# Fitting a nanobody to a GGDEF domain protein

We began with a 113-residue nanobody that had no settled way of sitting on its target, a GGDEF domain-containing protein from Alphaproteobacteria. All the structures and outcomes here were predicted by computation, and none was measured in an experiment.

The starting nanobody: EVQLVESGGGVVQPGGSLRLSCVASRITFSLIIMAWYRQTPGNQRDWLATINPIFPPKYADSVKGRFTVSRDNAKNTVYLQMNSLRPEDTALYYCRDYVNDYWGQGTLVTVSS

The target: MTHVLAHMEGLTTPSLIVLHLVNADDIRRRLGRNALDGVLIHVSSVIDTILEPTDVAGSLGGNDFGLIQLVSDLTLAQNKAKDLVQAIAAAPFQWQGKITPLETMAGVATLATTETPEAALIAADKDLISGPGFISGEDETP

Computed backbone of the complex, before any changes:
Amino acid sequence: MTHVLAHMEGLTTPSLIVLHLVNADDIRRRLGRNALDGVLIHVSSVIDTILEPTDVAGSLGGNDFGLIQLVSDLTLAQNKAKDLVQAIAAAPFQWQGKITPLETMAGVATLATTETPEAALIAADKDLISGPGFISGEDETP
Amino acid sequence: EVQLVESGGGVVQPGGSLRLSCVASRITFSLIIMAWYRQTPGNQRDWLATINPIFPPKYADSVKGRFTVSRDNAKNTVYLQMNSLRPEDTALYYCRDYVNDYWGQGTLVTVSS
């Protein structure tokens, strides 16, 4: 009788996903603080709909959100981040009868390579900034 | 090396309360993600609650509203306040450090008349 020995499954460790609402400043500028507050509540509720039971999510302040996957790896975190961005885009917010599109980007970090929550946040933010589609908010002088 | 030590278990009557402690040694500010589990003989460990330094704690449905997890960073300690205890809560209770994947030895809670 020969058993197929599985290679060691990859190590699992908590992962952090950071979501950034790319058009938050535009929403606040055009529609005001109350509209942005409504958007942030809406985004939180969309995130909640796709959490696993052990996932932990919340606001990171400003226009950023975080999700911790307790049993994770880089691939699982990247897949969840993609799902979150897609779910938010598929659930647009409506303000005073007007559809307000939501644009988010995500970055991920595993805690296997970081020592503190601050380091993990920095690593996830660097991943987010390095991703395709990140655009600096530079305005050219007229 | 990391060492986690649970304490505060004991015998209590139904409806009673206990507060468990999990003290982490050799982890300077490393209580990043801590969880409580419990286990009855012959069964797997059941997740109960998770605390982290970023977000509010999360609870399993079976203990939500009765158990509260909290942290005292100055003492490197995580607590589990257990209220309205039931005989079904009788178990060996463990804390777990998810970042370093360490478990404590467990502390026994017995809820009986």

Residues are numbered sequentially along each chain, without an antibody numbering scheme. Each round made mutations in the running best, the most favorable binder up to that point.

## Round 1: F55->Y/K58->Y

The CDR2 pair F55->Y/K58->Y was predicted to be deleterious. It added a hydroxyl to one ring and replaced a flexible, positive side chain with another ring. Neither design could be placed reliably, so contacts offered no explanation, and we kept the starting design.

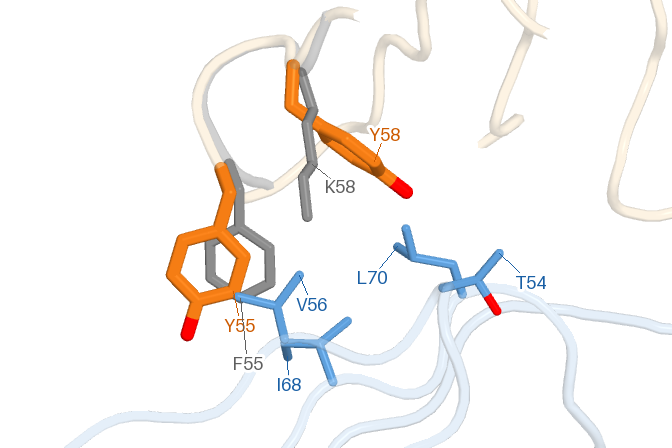
F55->Y/K58->Y near target T54, V56, I68 and L70, with the old binder laid onto the new pose, old side chains gray, new ones orange and target residues blue. The close-ups each come from a single predicted structure, whose polar contacts are dashed; the text follows the consensus of the predictions, so the two can differ.

## Round 2: I54->L/F55->A/P56->M/Y98->G

With I54->L/F55->A/P56->M/Y98->G, predicted binding was reduced. CDR2 and CDR3 each lost an aromatic ring, and removing a proline while adding a glycine may have loosened the loops. The pose was still undefined, leaving the cause open, and the starting design remained the running best.

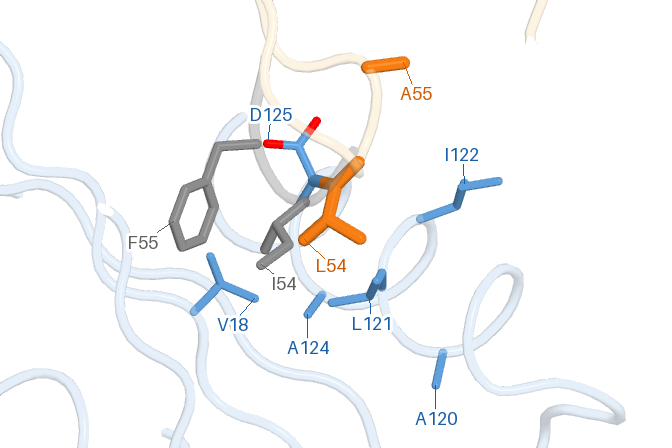
F55->A/I54->L near target V18, L121, I122 and D125, with the old binder laid onto the new pose.

## Round 3: S30->D/I32->F

In CDR1, S30->D/I32->F was predicted to stabilize the complex. The nanobody now took a definite position, with its F32 against target P117, while its D30 found no lasting partner. Aromatic rings pack well on proline, which may have helped, although the two mutations were not tested separately. We carried both forward.

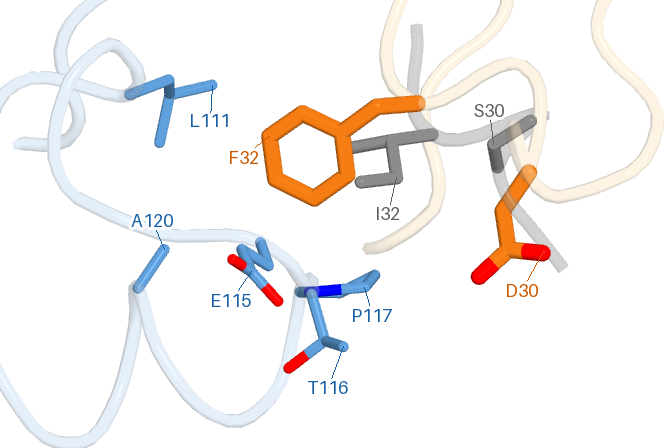
S30->D/I32->F with target L111, E115, T116, P117 and A120.

## Round 4: P53->S/V99->L

Predicted binding was greatly improved by P53->S/V99->L. In CDR3, V99 had only grazed target T13, P14 and L111, whereas the longer leucine rested against P14, L111 and T113. In CDR2, the change to serine gave up most of the contact with target P117.

Elsewhere, binder L31, I33 and T50 gained packing on target E115, I68 and V56, respectively. Better reach into a nonpolar patch, a more pliable CDR2, or both may have seated the nanobody more closely. This became the running best.

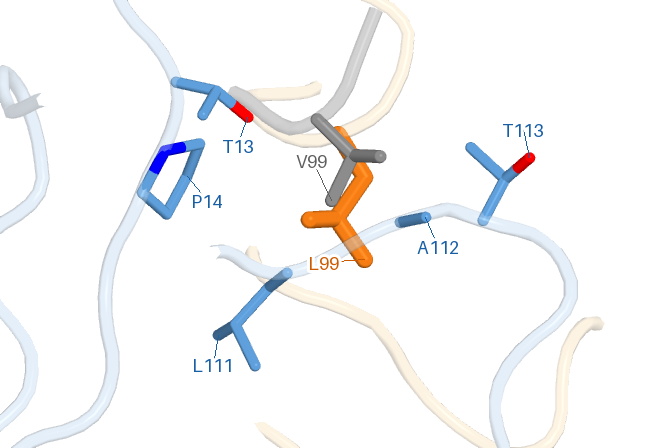
V99->L with target T13, P14, L111, A112 and T113.

## Round 5: I33->L/N52->T

The mutations I33->L/N52->T were predicted to destabilize the complex. Binder L33 kept the contacts with target P14 and I68 and added L70, but T52 only brushed I68, where the asparagine had packed. Binder L31 also lost its packing on target E115, T116 and P117, while F32 picked up P117. That exchange in CDR1 may have been a poor one, and we dropped the pair.

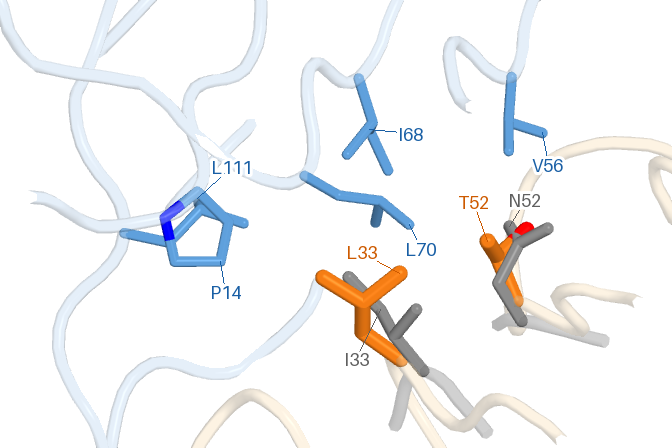
I33->L/N52->T with target P14, V56, I68, L70 and L111.

## Round 6: N52->R/L99->E

N52->R/L99->E was predicted to be strongly deleterious. Binder N52 had lain against target I68, and L99 against P14, L111 and T113, but the variant had no dependable pose. Both mutations brought charge to largely nonpolar surfaces, where shedding water would probably be costly. The running best stood.

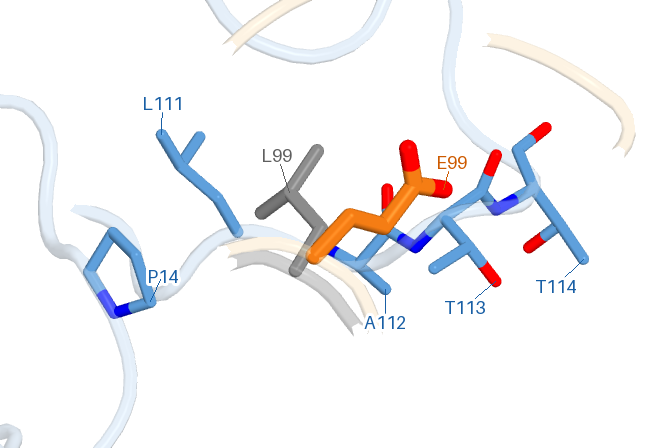
L99->E near target P14, L111 and T113, with the variant laid onto the earlier design's pose.

## Round 7: Y98->L/L99->V

After Y98->L/L99->V, predicted binding was sharply reduced. Binder L98 still met target P14 and L70, as the tyrosine had. The shorter V99, however, let go of target P14 and L111 and only skimmed A112 and T113. Packing of binder L31 on target E115 and of binder T50 on target L70 also disappeared. Lost reach at position 99 was a plausible cause, and neither mutation was kept.

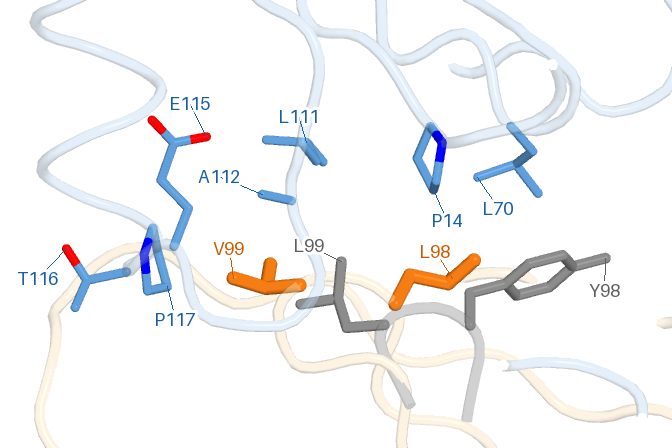
Y98->L/L99->V with target P14, L70, L111, A112 and E115.

## Round 8: I54->L/Y98->E/N100->R/D101->G

Together, I54->L/Y98->E/N100->R/D101->G were predicted to be beneficial. Binder I54 had touched only target I68, while leucine, which branches farther from the backbone, also reached L16, P117 and L121. Binder E98 gave up the tyrosine's contact with target P14, kept L70, and formed a hydrogen bond to H7, a natural partner for a carboxylate. Neither R100 nor G101 engaged the target consistently.

Binder Y37 and R96 also gained hydrogen bonds to target H7, the latter to its backbone, and Y37 packed on target M8. In exchange, binder T50 lost target L70, and binder K58 lost its bond to the E52 backbone and its packing on D55. Broader nonpolar contact and the bonds around H7 probably outweighed those losses. All four mutations went forward, with none separately credited.

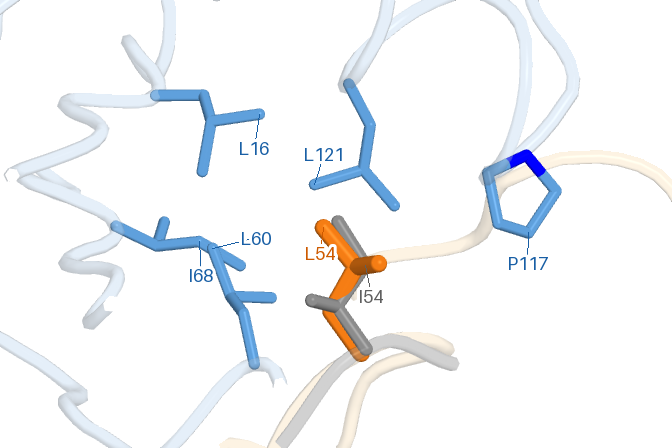
I54->L with target L16, L60, I68, P117 and L121.

## Round 9: T50->V/N52->D

T50->V/N52->D was predicted to destabilize the complex severely. Binder T50 and N52 had rested on target V56 and I68, and although their replacements were nearly the same shape, the pose became uncertain. That suggested a chemical cause, either the missing hydroxyl or a negative charge beside I68. We stayed with the round 8 design.

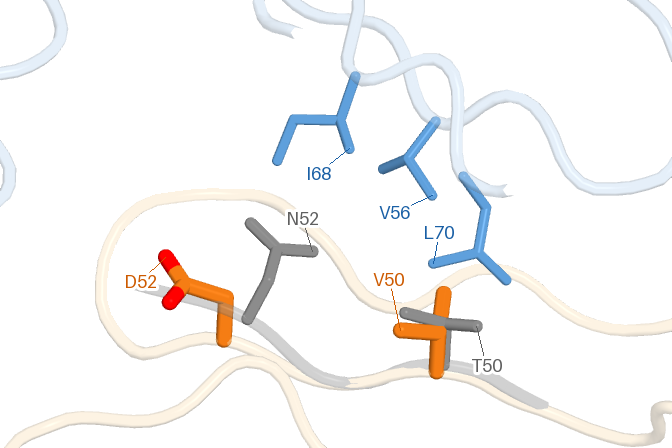
T50->V/N52->D near target V56, I68 and L70, with the variant laid onto the earlier design's pose.

## Round 10: F55->W/E98->W/L99->I/R100->Q

Predicted binding was much reduced by F55->W/E98->W/L99->I/R100->Q. Binder F55 had occupied a pocket lined by target L16, V56, A57, G58, L60, G66, L67 and I68, which may be too tight for tryptophan. The set also removed the carboxylate bonded to target H7 and altered the branching beside P14 and L111. The variant could not be placed with confidence and was set aside.

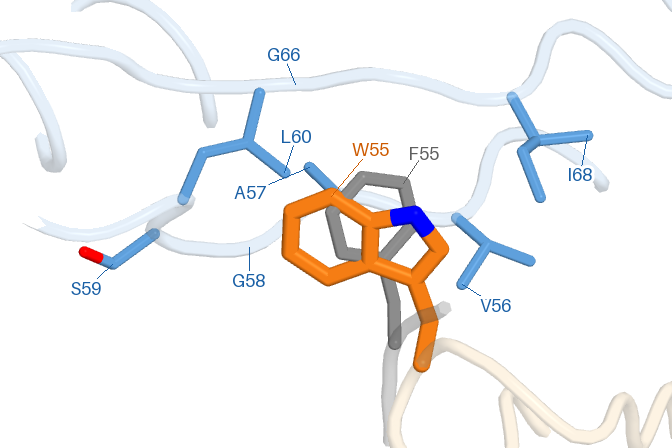
F55->W near target V56, G58, L60, G66 and I68, with the variant laid onto the earlier design's pose.

## Round 11: L99->V/R100->N

L99->V/R100->N, restoring two starting residues, was predicted to be highly deleterious. Valine made only glancing contact with target P14 and L111, and binder L31, Y37 and L54 lost their packing on target E115, M8 and L121, respectively. Position 100 had no steady partner before or after, so the shorter side chain at 99 was the likelier cause, echoing round 7. The running best was unchanged.

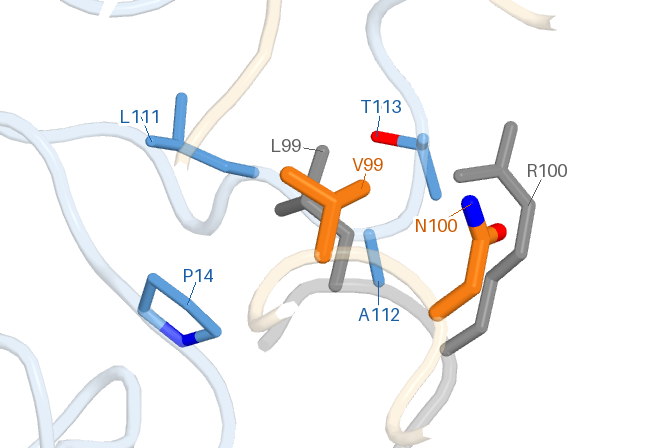
L99->V/R100->N with target P14, L111, A112 and T113.

## Round 12: L31->H/L99->W

The combination L31->H/L99->W was predicted to destabilize the complex greatly. Binder L31 had lain along target E115, T116 and P117, sharing a backbone-to-backbone hydrogen bond with E115, but no clear pose survived the mutations. A more polar histidine may have disturbed that fit, or tryptophan may have crowded target P14 and L111. We kept both leucines.

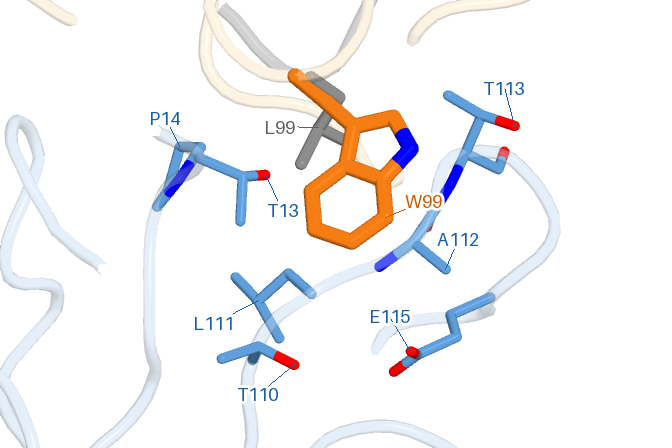
L99->W near target P14, L111, T113 and E115, with the variant laid onto the earlier design's pose.

## Round 13: I33->M/F55->Y/K58->R/E98->S

With I33->M/F55->Y/K58->R/E98->S, predicted binding was heavily reduced. All four binder positions had been engaged: I33 on target P14 and I68, F55 in its pocket, K58 bonded to the backbone of target P53 and D55, and E98 bonded to target H7. Tyrosine may have forced a hydroxyl into nonpolar surroundings, and serine was probably too short to reach H7. Without a trustworthy pose these remained guesses, and the set was discarded.

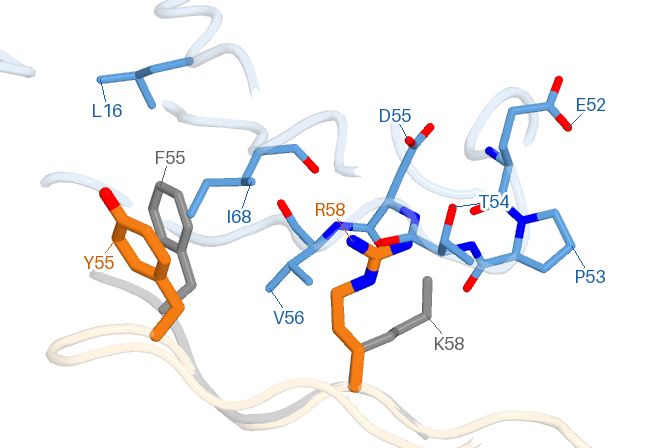
F55->Y/K58->R near target L16, P53, D55, V56 and I68, with the variant laid onto the earlier design's pose.

## Round 14: S53->M/K58->V

S53->M/K58->V was predicted to be strongly deleterious. Binder M53 packed on target P117 more fully than serine had, and binder R45 gained target M8. Binder V58 still touched target V56, but lacked the lysine's amino group for bonding to the backbone of target P53 and D55.

Binder T50, L54 and F55 also lost target V56, L121 and L16, respectively. The new packing apparently could not repay a loosening across CDR2, so we retained the running best.

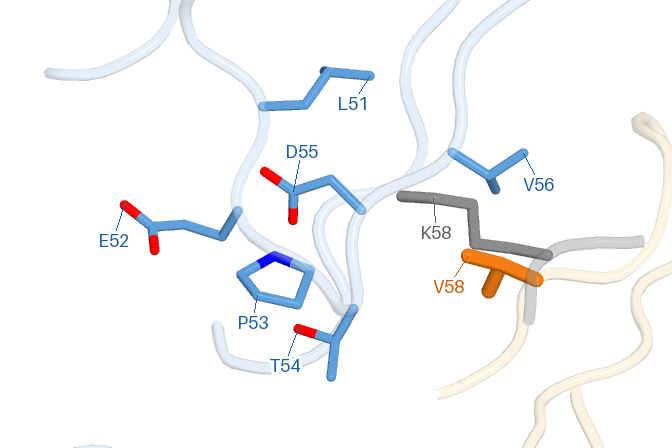
K58->V with target E52, P53, T54, D55 and V56.

## Round 15: D30->N/L99->Y

For D30->N/L99->Y, predicted binding was greatly reduced. The pose shifted, and neither new residue held a contact, whereas binder D30 had brushed target E115 through P117 and L99 had packed on P14 and L111. Binder L31 lost its backbone bond to target E115 and its packing on E115 and T116. Tyrosine may have been too bulky for the leucine's site. Neither mutation went forward.

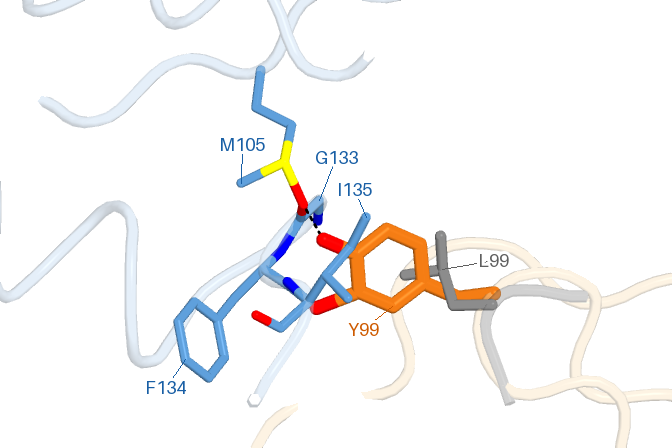
L99->Y near target M105, G133, F134 and I135, with the old binder laid onto the new pose.

## Round 16: T50->V/K58->M

T50->V/K58->M was predicted to destabilize the complex substantially. Both original residues had touched target V56, yet making them more hydrophobic left the nanobody without a defined position. Methionine could not replace the lysine's hydrogen bonds to the target backbone, and the threonine hydroxyl may have mattered too, though its contacts did not show why. The running best stayed in place.

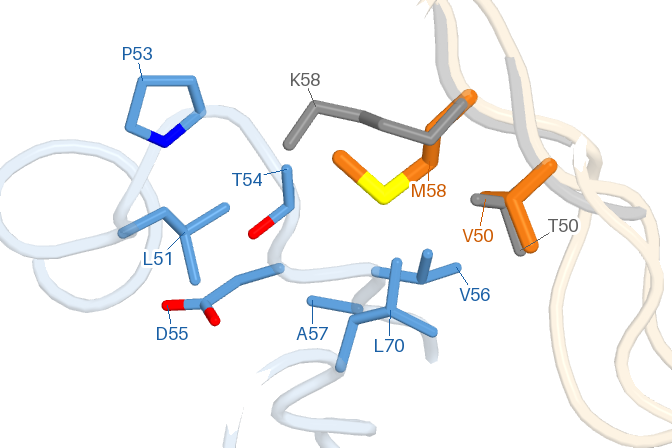
T50->V/K58->M near target P53, D55, V56 and L70, with the variant laid onto the earlier design's pose.

## Round 17: L31->F/F55->Y

The pair L31->F/F55->Y was predicted to be severely deleterious. No reliable pose emerged. A rigid ring may have fitted poorly where binder L31 had followed target E115 through P117, and the tyrosine hydroxyl may have lacked room or a partner in the pocket around target G58 and G66. We did not keep the pair.

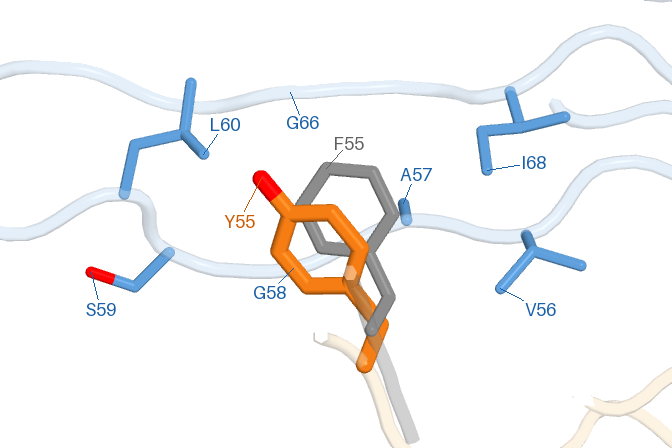
F55->Y near target V56, G58, L60, G66 and I68, with the variant laid onto the earlier design's pose.

## The final design and what the target wants

The overall best was the round 8 design, carrying S30->D/I32->F/P53->S/I54->L/Y98->E/V99->L/N100->R/D101->G. Its predicted binding was greatly improved over the start, and its interface was modelled with confidence.

Its sequence: EVQLVESGGGVVQPGGSLRLSCVASRITFDLFIMAWYRQTPGNQRDWLATINSLFPPKYADSVKGRFTVSRDNAKNTVYLQMNSLRPEDTALYYCRDELRGYWGQGTLVTVSS

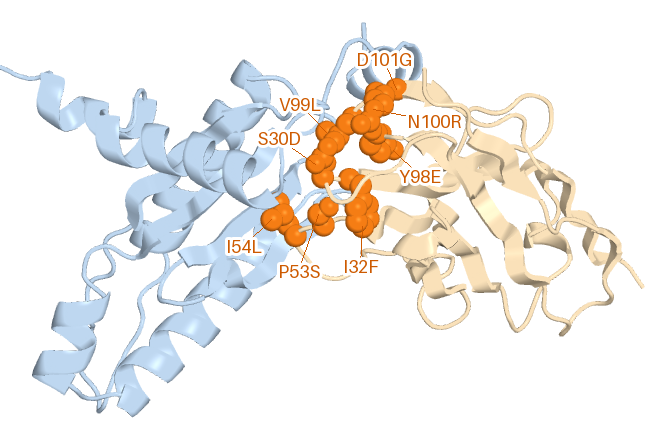
The whole final complex, with the target pale blue, the binder pale orange and side chains that differ from the start as orange spheres.

The predictions favored a closely fitted nonpolar center: phenylalanine at binder position 55 against the target's strands, leucine at 54 spanning target L16, I68, P117 and L121, and leucine at 99 reaching target P14 and L111. Binder L31 followed target E115 through P117, while binder I33, T50 and N52 covered target P14, V56 and I68.

Around that center, they favored hydrogen bonds, from binder K58 to the backbone of target P53 and D55, and from binder Y37, R96 and E98 to target H7. The framework added W47 against target P53 and T54, and W103 against target M8.

Because mutations always came in groups, the warnings are inferences. The predictions disfavored designs with a beta-branched, charged or aromatic residue at binder position 99, a larger ring at 55, a ring at 31, a charge at 52, valine at 50, or a replacement for lysine at 58. On this surface, they favored matching each side chain's length, shape and hydrogen bonding to its site over simply adding bulk or hydrophobicity.